# Designing a minibinder against a Nonomuraea sugar phosphate isomerase

Target, a sugar phosphate isomerase from Nonomuraea: MNEWTTQAVRQTRADPESAHRLFPQAERKGGPRARPALLALLDAGTIEALYRNGDAGERLSILRALPDLDLGPAALPIVEDALRTNDTRLIAAALGPYGSRWLDDHAFRQGVLKCVFMSIPLAEVDGLDRRHDAELTRMLADHAAERRAAGRTVPEDVLERLR

Starting design, a 90-residue minibinder: MSELEKEREKLRKEILELLKEIYGDEADAEFALWYYNYEAKRDAEQLKKELEKILEDIEEENKETMEEVIEKLRKIAKIYKEEEEEEEEE

Predicted structure:
């Protein structure tokens, strides 16, 4: 860790409210590992506030860090918000290891279908083989049938899931 | 295409344009339309509850448009029920 990150960690450990000032600057001043280091000191409520007040890059940093933060399901509101966006990087990150671990089946299936509609390769979805259930097959089959009726091709990764 | 299928397709096209106004992104609107249509066939009562929650939380400028979407989705759900009843009579 560089000197900036060391001081930012010290300040945040002493006063978690410092994160609201330090987190936005952290990648520029502390490099790529500074944001995860700060997030590791914070509770889920503070992390959610940083997410909601953050720009796209800050939000993405938070989503990508979630698997390593040992928050249990407490960060699900962040994942669910990302899935409501039209930012493909946020959507893909929402379906990384944390989302795959903690989303209920209904939300997970919706997320997979959103990837299909947003042209996010299904390889981006963590744990898809583990989480793929019969209802997801029905959803993918319904969508595939709709595309064919409209004269549109079905993406190969969708077809692979229906075999 | 049956008259019920034609009416459903007309409603879906109208809903898509309204959803584009709300979301501002074609792929996002297409996903929403697909999901609402899928649920209208499978569980119209649950869809109604989900849409009422969405309407409560939606930006004020989009409320009238979403209310129009909801009304058209109610019509789609009714059409699916009519189609199901025709199949059962066979």
């Amino acid at each position: 860790m560089n000197e900036w990150t060391t001081q930012a960690v010290r300040q945040t450990r002493a006063d978690p409210e410092s994160a609201h000032r330090l987190f936005p600057q952290a990648e520029r001043k502390g490099g790529p590992r500074a944001r995860p280091a700060l997030l590791a000191l914070l509770d889920a409520g503070t992390i959610e506030a940083l997410y909601r007040n953050g720009d796209a890059g800050e939000r993405l940093s938070i989503l990508r860090a979630l698997p390593d933060l040992d928050l249990g399901p407490a960060a699900l509101p962040i994942v669910e918000d990302a899935l409501r966006t039209n930012d493909t990087r946020l959507i893909a990150a929402a379906l990384g290891p944390y989302g795959s671990r903690w989303l209920d089946d209904h939300a997970f299936r919706q997320g997979v279908l959103k990837c299909v509609f947003m042209s996010i390769p299904l390889a981006e979805v963590d744990g898809l083989d583990r989480r793929h259930d019969a209802e997801l097959t029905r959803m993918l089959a319904d969508h595939a049938a709709e595309r064919r009726a409209a004269g549109r091709t079905v993406p190969e990764d969708v077809l692979e899931r229906l075999r | 295409m049956s008259e019920l299928e034609k009416e459903r397709e007309k409603l879906r096209k109208e809903i898509l344009e309204l959803l584009k106004e709300i979301y501002g992104d074609e792929a996002d609107a297409e996903f929403a339309l697909w999901y609402y249509n899928y649920e209208a066939k499978r569980d119209a009562e649950q869809l109604k509850k989900e849409l009422e929650k969405i309407l409560e939380d939606i930006e004020e400028e989009n409320k009238e448009t979403m209310e129009e979407v909801i009304e058209k989705l109610r019509k789609i759900a009714k059409i699916y029920k009519e189609e199901e009843e025709e199949e059962e009579e066979e």

The site is mostly helical. Target residues L113, F117, M118 and M139 provide hydrophobic surface, accompanied by the polar N86, H106, Q110 and H143 and the charged K114, E135, D142 and E146. The binder lays its second helix across this surface, presenting D28, E30, F31, W34, Y35, Y38 and R42. It also makes contact through R12 in helix 1 and D25 in the loop between those helices.

Both the structures and the binding outcomes are computational predictions, not experimental measurements. Every edit is to the binder, and each mutant is built from and compared with the baseline, meaning the best design so far.

## Helix 2 and the residues leading into it

The first mutant, D25R, is expected to be a weaker binder than the starting baseline. Both aspartate and arginine rest against target N86 from this loop position, so reversing the charge brings no new partner. The contacts do not explain the decline, and D25 stays.

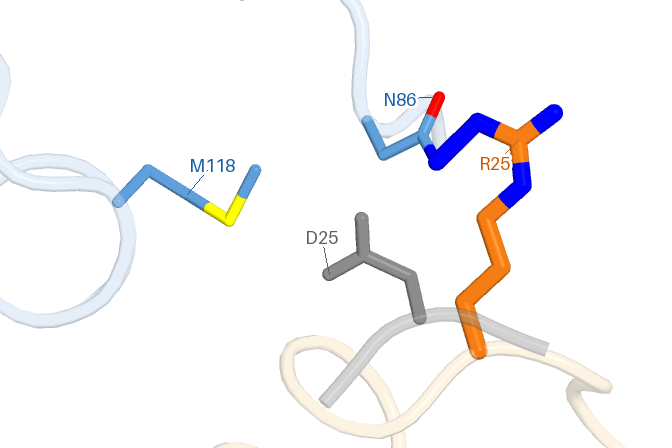
D25R beside target N86 and M118, with the old side chain in gray, the new one in orange and target residues in blue. Here and below, any dashes link polar atoms that lie close in one sampled model; the text counts only contacts that most of the models share.

Combining R12F, F31M and Y38F is expected to give a much weaker binder. In the baseline, R12 forms a salt bridge with target E146, F31 nestles among target Q110, L113, K114 and F117, and Y38 hydrogen-bonds to target E135. The edits take away a charge, an aromatic ring and a hydroxyl, respectively. The mutant cannot be placed reliably on the target, and any of these losses could contribute. None of the edits is kept.

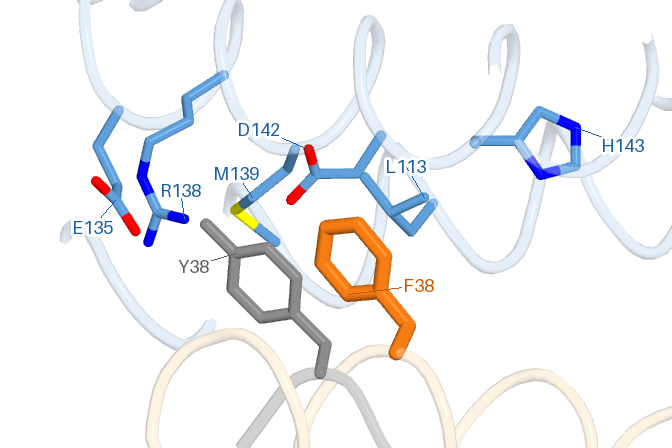
Y38F with the surrounding target residues, including E135, M139 and D142.

With D28N, E30N and F31L, all in helix 2, the expectation is again a much weaker binder. N28 trades the salt bridge with target K114 for hydrogen bonds to that lysine and to the backbone of target R84. N30 only grazes target F117, where E30 lay against it. L31 still meets target L113, K114 and F117 but misses Q110, and binder Y35 loses its hydrogen bond to target H106. The new hydrogen bonds apparently cannot make up for a lost charge pair and thinner packing, so the baseline stands.

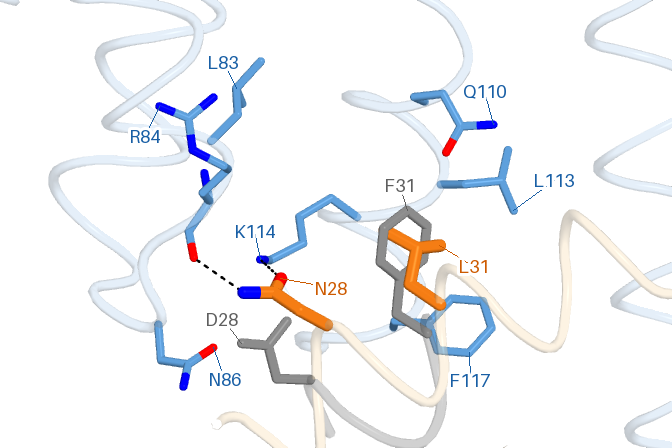
F31L and D28N near target R84, Q110, L113, K114 and F117.

Next come R12H, F31N and N37K, which together are expected to make a far weaker binder. No dependable bound arrangement emerges, so only the old contacts offer clues. Histidine is shorter than arginine and mostly neutral, probably a poor substitute in the salt bridge to target E146. Asparagine puts a small polar group where F31 covered target L113 and F117. Binder N37 hardly reaches target E146, and what lysine does there is unknown. The set is discarded.

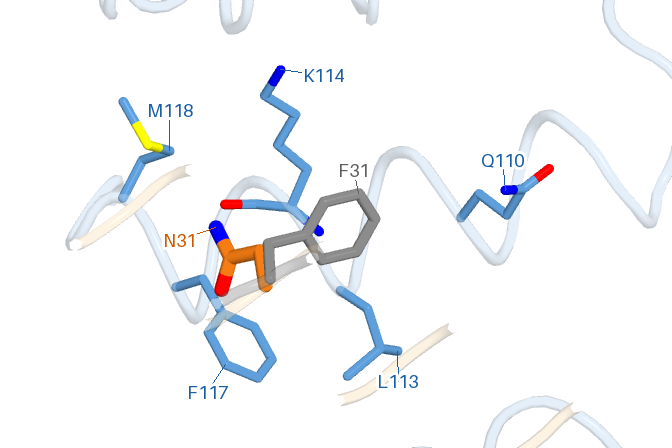
F31N superimposed on the baseline pose, among target Q110, L113, K114, F117 and M118.

The R12S and Y35M mutant is expected to be a weaker binder. Serine gives up the salt bridge to target E146 and finds no lasting replacement. Methionine keeps Y35's contact with target Q110 but loses both the packing and the hydrogen bond with target H106. Elsewhere, binder E39 gains a hydrogen bond to target Q110, while binder W34 loses its bond to target D142. The cost cannot be divided between the two edits, and neither goes forward.

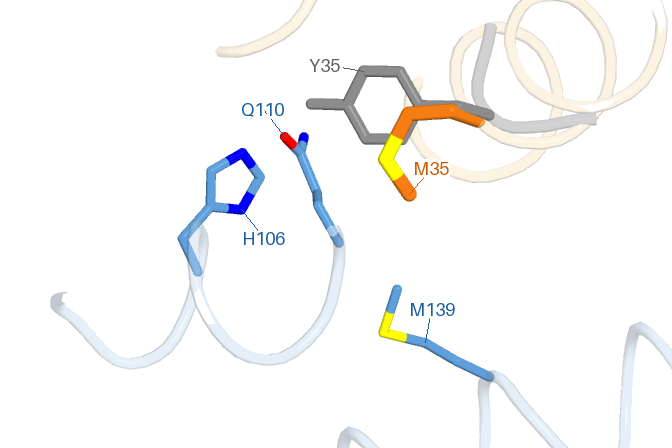
Y35M alongside target H106, Q110 and M139.

Pairing A27P with F31V yields what is expected to be a much weaker binder, and the baseline is unchanged. The model gives no trustworthy placement for the mutant. A27 only skims target F117 and M118, but proline could alter the start of helix 2. Valine is short, branched and less suited to a helix, and probably cannot span the surface that F31 covers.

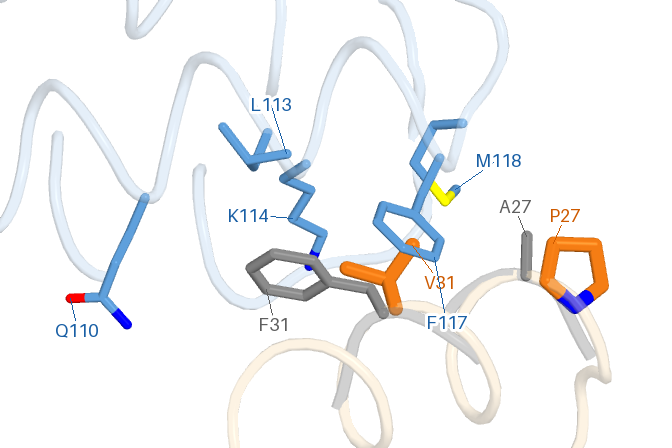
F31V and A27P laid over the baseline pose, near target L113, K114, F117 and M118.

## Helix 3 and target H106

Q46R, a single edit in helix 3, is expected to produce a stronger binder. The glutamine has no persistent contact with the target, whereas arginine lies against target H106 and hydrogen-bonds to it. Its longer chain and flat, donor-rich tip plausibly bridge a gap that glutamine cannot. This mutant becomes the baseline.

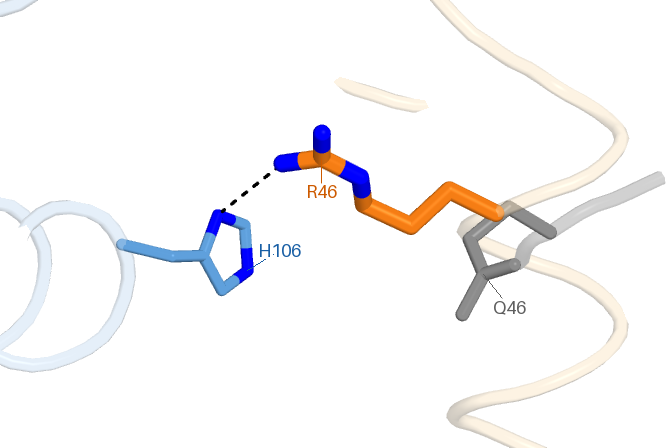
Q46R next to target H106.

## The aromatic face and the adjoining loop

A mutant carrying D25S, A27Y and W34Q is expected to be a far weaker binder and is set aside. In the baseline, W34 lies across target L113, F117, M139 and H143 and hydrogen-bonds to target D142. Glutamine can donate a hydrogen bond but offers little of that broad surface. This is a plausible cause, although serine also changes the loop beside target N86 and tyrosine adds bulk near target F117 and M118. The mutant's placement is too uncertain to distinguish these possibilities.

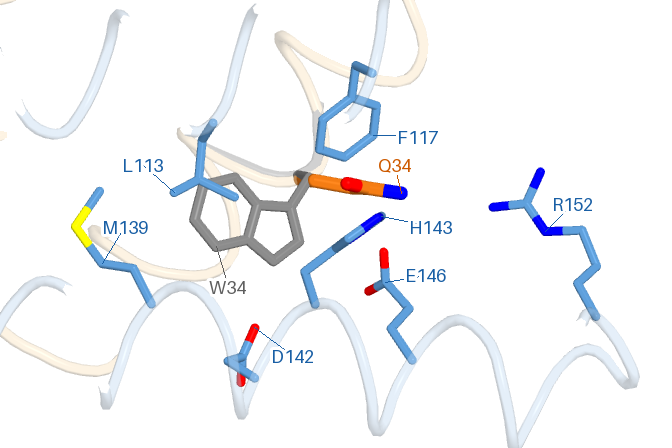
W34Q overlaid on the baseline pose, with target L113, F117, M139, D142 and H143.

W34F together with D57L is expected to bind about as well as the baseline. F34 keeps contact with target L113, F117 and H143 and rests against D142 and E146, though it loses the hydrogen bond and the M139 contact. In helix 3, L57 just brushes target R84. Binder Y35, Y38 and E39 gain packing against target M139, E135 and H106, respectively. A smaller aromatic ring thus seems tolerable at position 34 in this combination, perhaps because its neighbors compensate. Neither edit is adopted here.

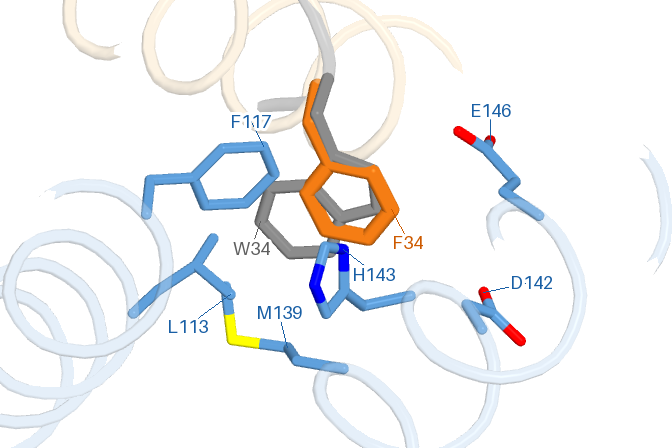
W34F among target L113, F117, M139, D142, H143 and E146.

On its own, D25H leaves expected binding essentially unchanged. Histidine maintains the loop's contact with target N86 and also reaches target M118. An added contact evidently need not bring a predicted gain, and the baseline retains D25.

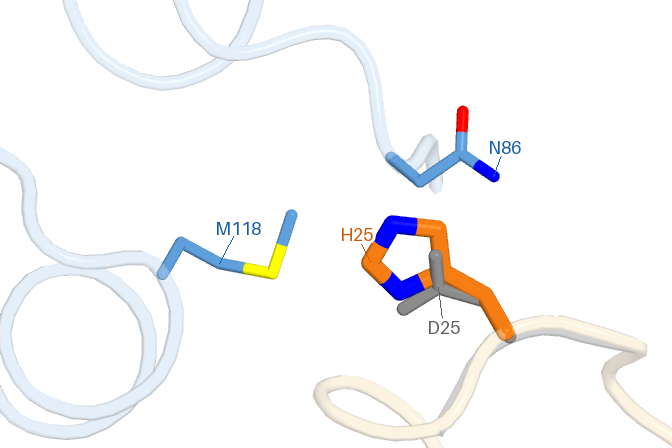
D25H with target N86 and M118.

For F31W with R46Y, a much weaker binder is expected. W31 reaches target M118 but leaves Q110, and Y46 loses arginine's hold on target H106. Binder D28 loses its salt bridge to target K114, while binder W34 loses its hydrogen bond to target D142 and its packing against H143. New contacts appear, including a salt bridge from binder E30 to target R152, but apparently do not compensate. The larger ring may be disturbing how helix 2 sits, though that cannot be separated from the loss of R46. Both edits are dropped.

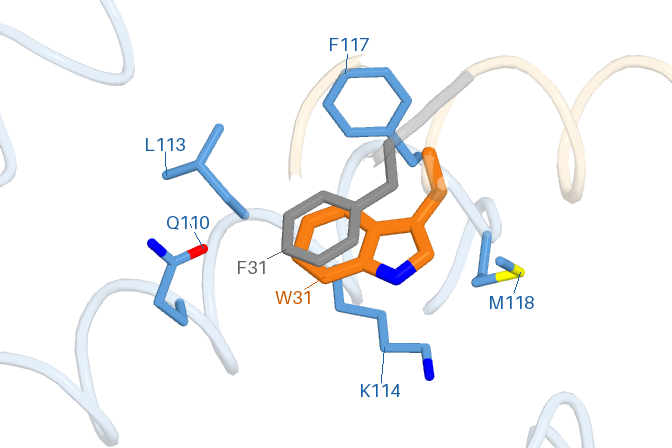
F31W against target Q110, L113, K114, F117 and M118.

F31E alone is expected to make a much weaker binder, with no reliable bound arrangement. Target K114 might look like a partner for glutamate, but F31 also covers the nonpolar target residues L113 and F117. Removing the ring and burying a charge there would probably cost more than a salt bridge could return. This mutant isolates position 31 as sensitive, and the phenylalanine stays.

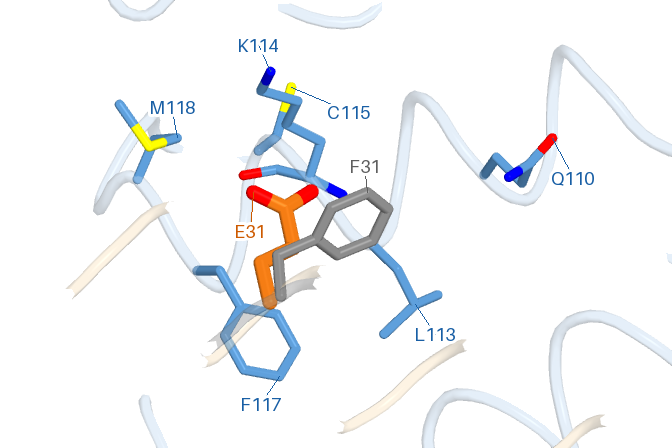
F31E placed on the baseline pose, near target Q110, L113, K114 and F117.

The combination of D28E and Y35F is expected to be a stronger binder. E28 preserves the salt bridge to target K114 with a side chain one carbon longer. F35 gives up the hydrogen bond to target H106, but its ring still lies against H106 and Q110 and now meets target M139 too. Better salt-bridge geometry or better nonpolar packing could explain the gain, and the tyrosine hydroxyl appears dispensable here. Both edits enter the baseline, with neither individually credited.

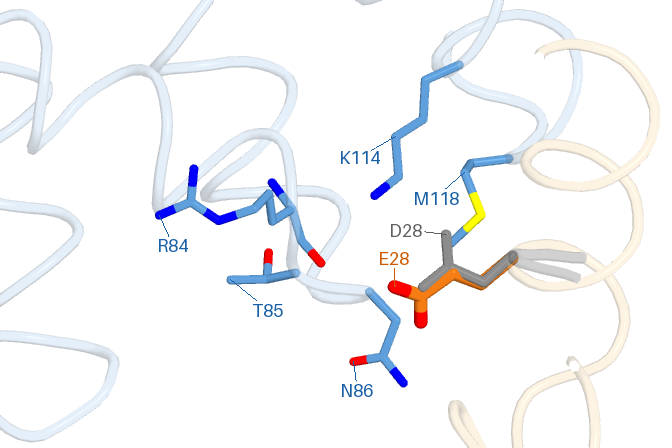
D28E near target K114, with R84, T85, N86 and M118 also drawn.

Introducing F31Y, Y38L and R46E is expected to leave a far weaker binder. The binder shifts on the target, and Y31 retains only target K114 and F117. L38 loses the hydrogen bond to target E135 and makes only glancing contacts, while E46 no longer holds target H106. Binder E28 swaps target K114 for N86, and binder W34 gains target Q110 but loses D142 and H143. A hydroxyl may fit poorly at position 31, but the other two edits also remove interactions. The baseline is kept.

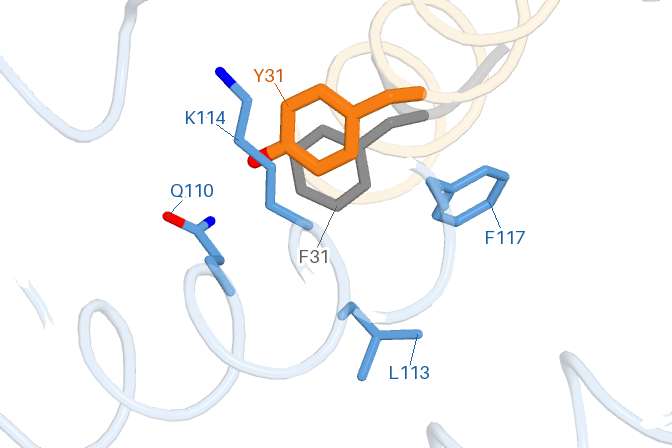
F31Y beside target Q110, L113, K114 and F117.

## The edge around target R84 and N86

With D25H, I54E and D57L, the design is expected to be a stronger binder. H25 settles against target N86 and M118, which D25 only grazes in the current baseline. Binder I54 and D57 have no stable target contacts, but E54 forms a salt bridge with target R84 and L57 leans on the same residue. Arginine suits both, having a charged tip and a nonpolar stem.

D25H and D57L each appear earlier without a predicted gain, which makes I54E a tempting explanation. It is not tested alone here, however, and the edits may depend on each other. All three are carried forward.

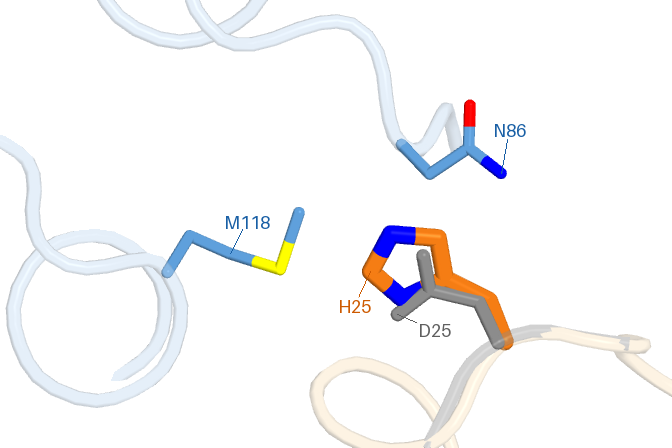
D25H in the binder loop, beside target N86 and M118.

E30P plus L57A is expected to give a much weaker binder. P30 keeps only a trace of the contact with target F117, and proline, which lacks a backbone NH, may distort helix 2. A57 falls short of target R84, and binder E54 loses its salt bridge to that arginine as well. This suggests that leucine helps support the charge pair, although a disturbance from proline could also be responsible. Neither edit is retained.

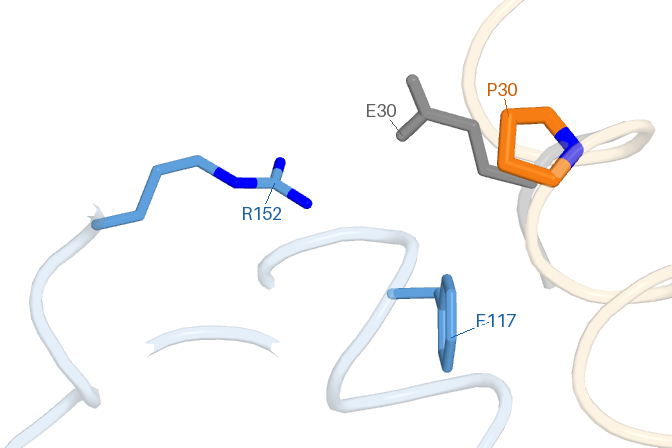
E30P near target F117 and R152.

## The whole interface

The best design overall carries D25H, D28E, Y35F, Q46R, I54E and D57L. It is expected to be a much stronger binder than the start, and its interface is modeled with confidence.

Final sequence: MSELEKEREKLRKEILELLKEIYGHEAEAEFALWFYNYEAKRDAERLKKELEKELELIEEENKETMEEVIEKLRKIAKIYKEEEEEEEEE

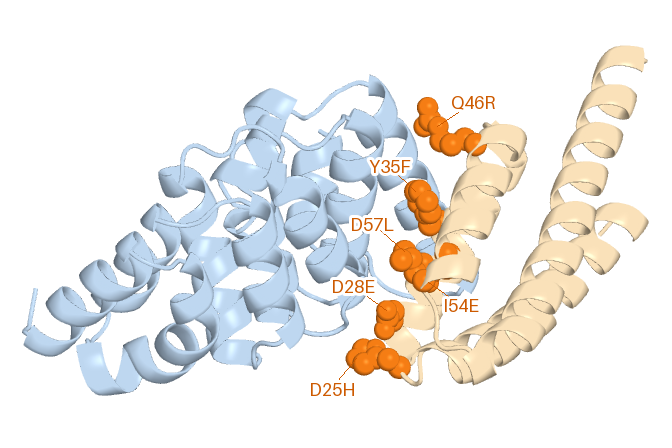
The final complex, with the target in pale blue, the binder in pale orange and side chains that differ from the start as orange spheres.

The predictions favor an aromatic face on binder helix 2. Phenylalanine at 31 covers target Q110, L113, K114 and F117. Every mutant replacing it is expected to bind much more weakly, though only F31E tests it alone. Position 34 suits tryptophan, with phenylalanine apparently tolerated. F35 lies against target H106, Q110 and M139, and binder Y38 combines packing with a hydrogen bond to target E135.

Around that face, the predictions favor complementary charges: binder R12 opposite target E146, E28 opposite target K114, and E54 opposite target R84, with binder L57 alongside. Arginine at 46, the only edit with an isolated predicted benefit, engages target H106, which also hydrogen-bonds to binder E50 in the final model. Histidine is acceptable at 25, while arginine is disfavored.

The models argue against putting a negative charge at 31. Less directly, since those edits come in groups, they also argue against resizing that ring, removing the aromatics at 34, 35 or 38, breaking the flanking salt bridges, shortening L57 or placing proline in helix 2.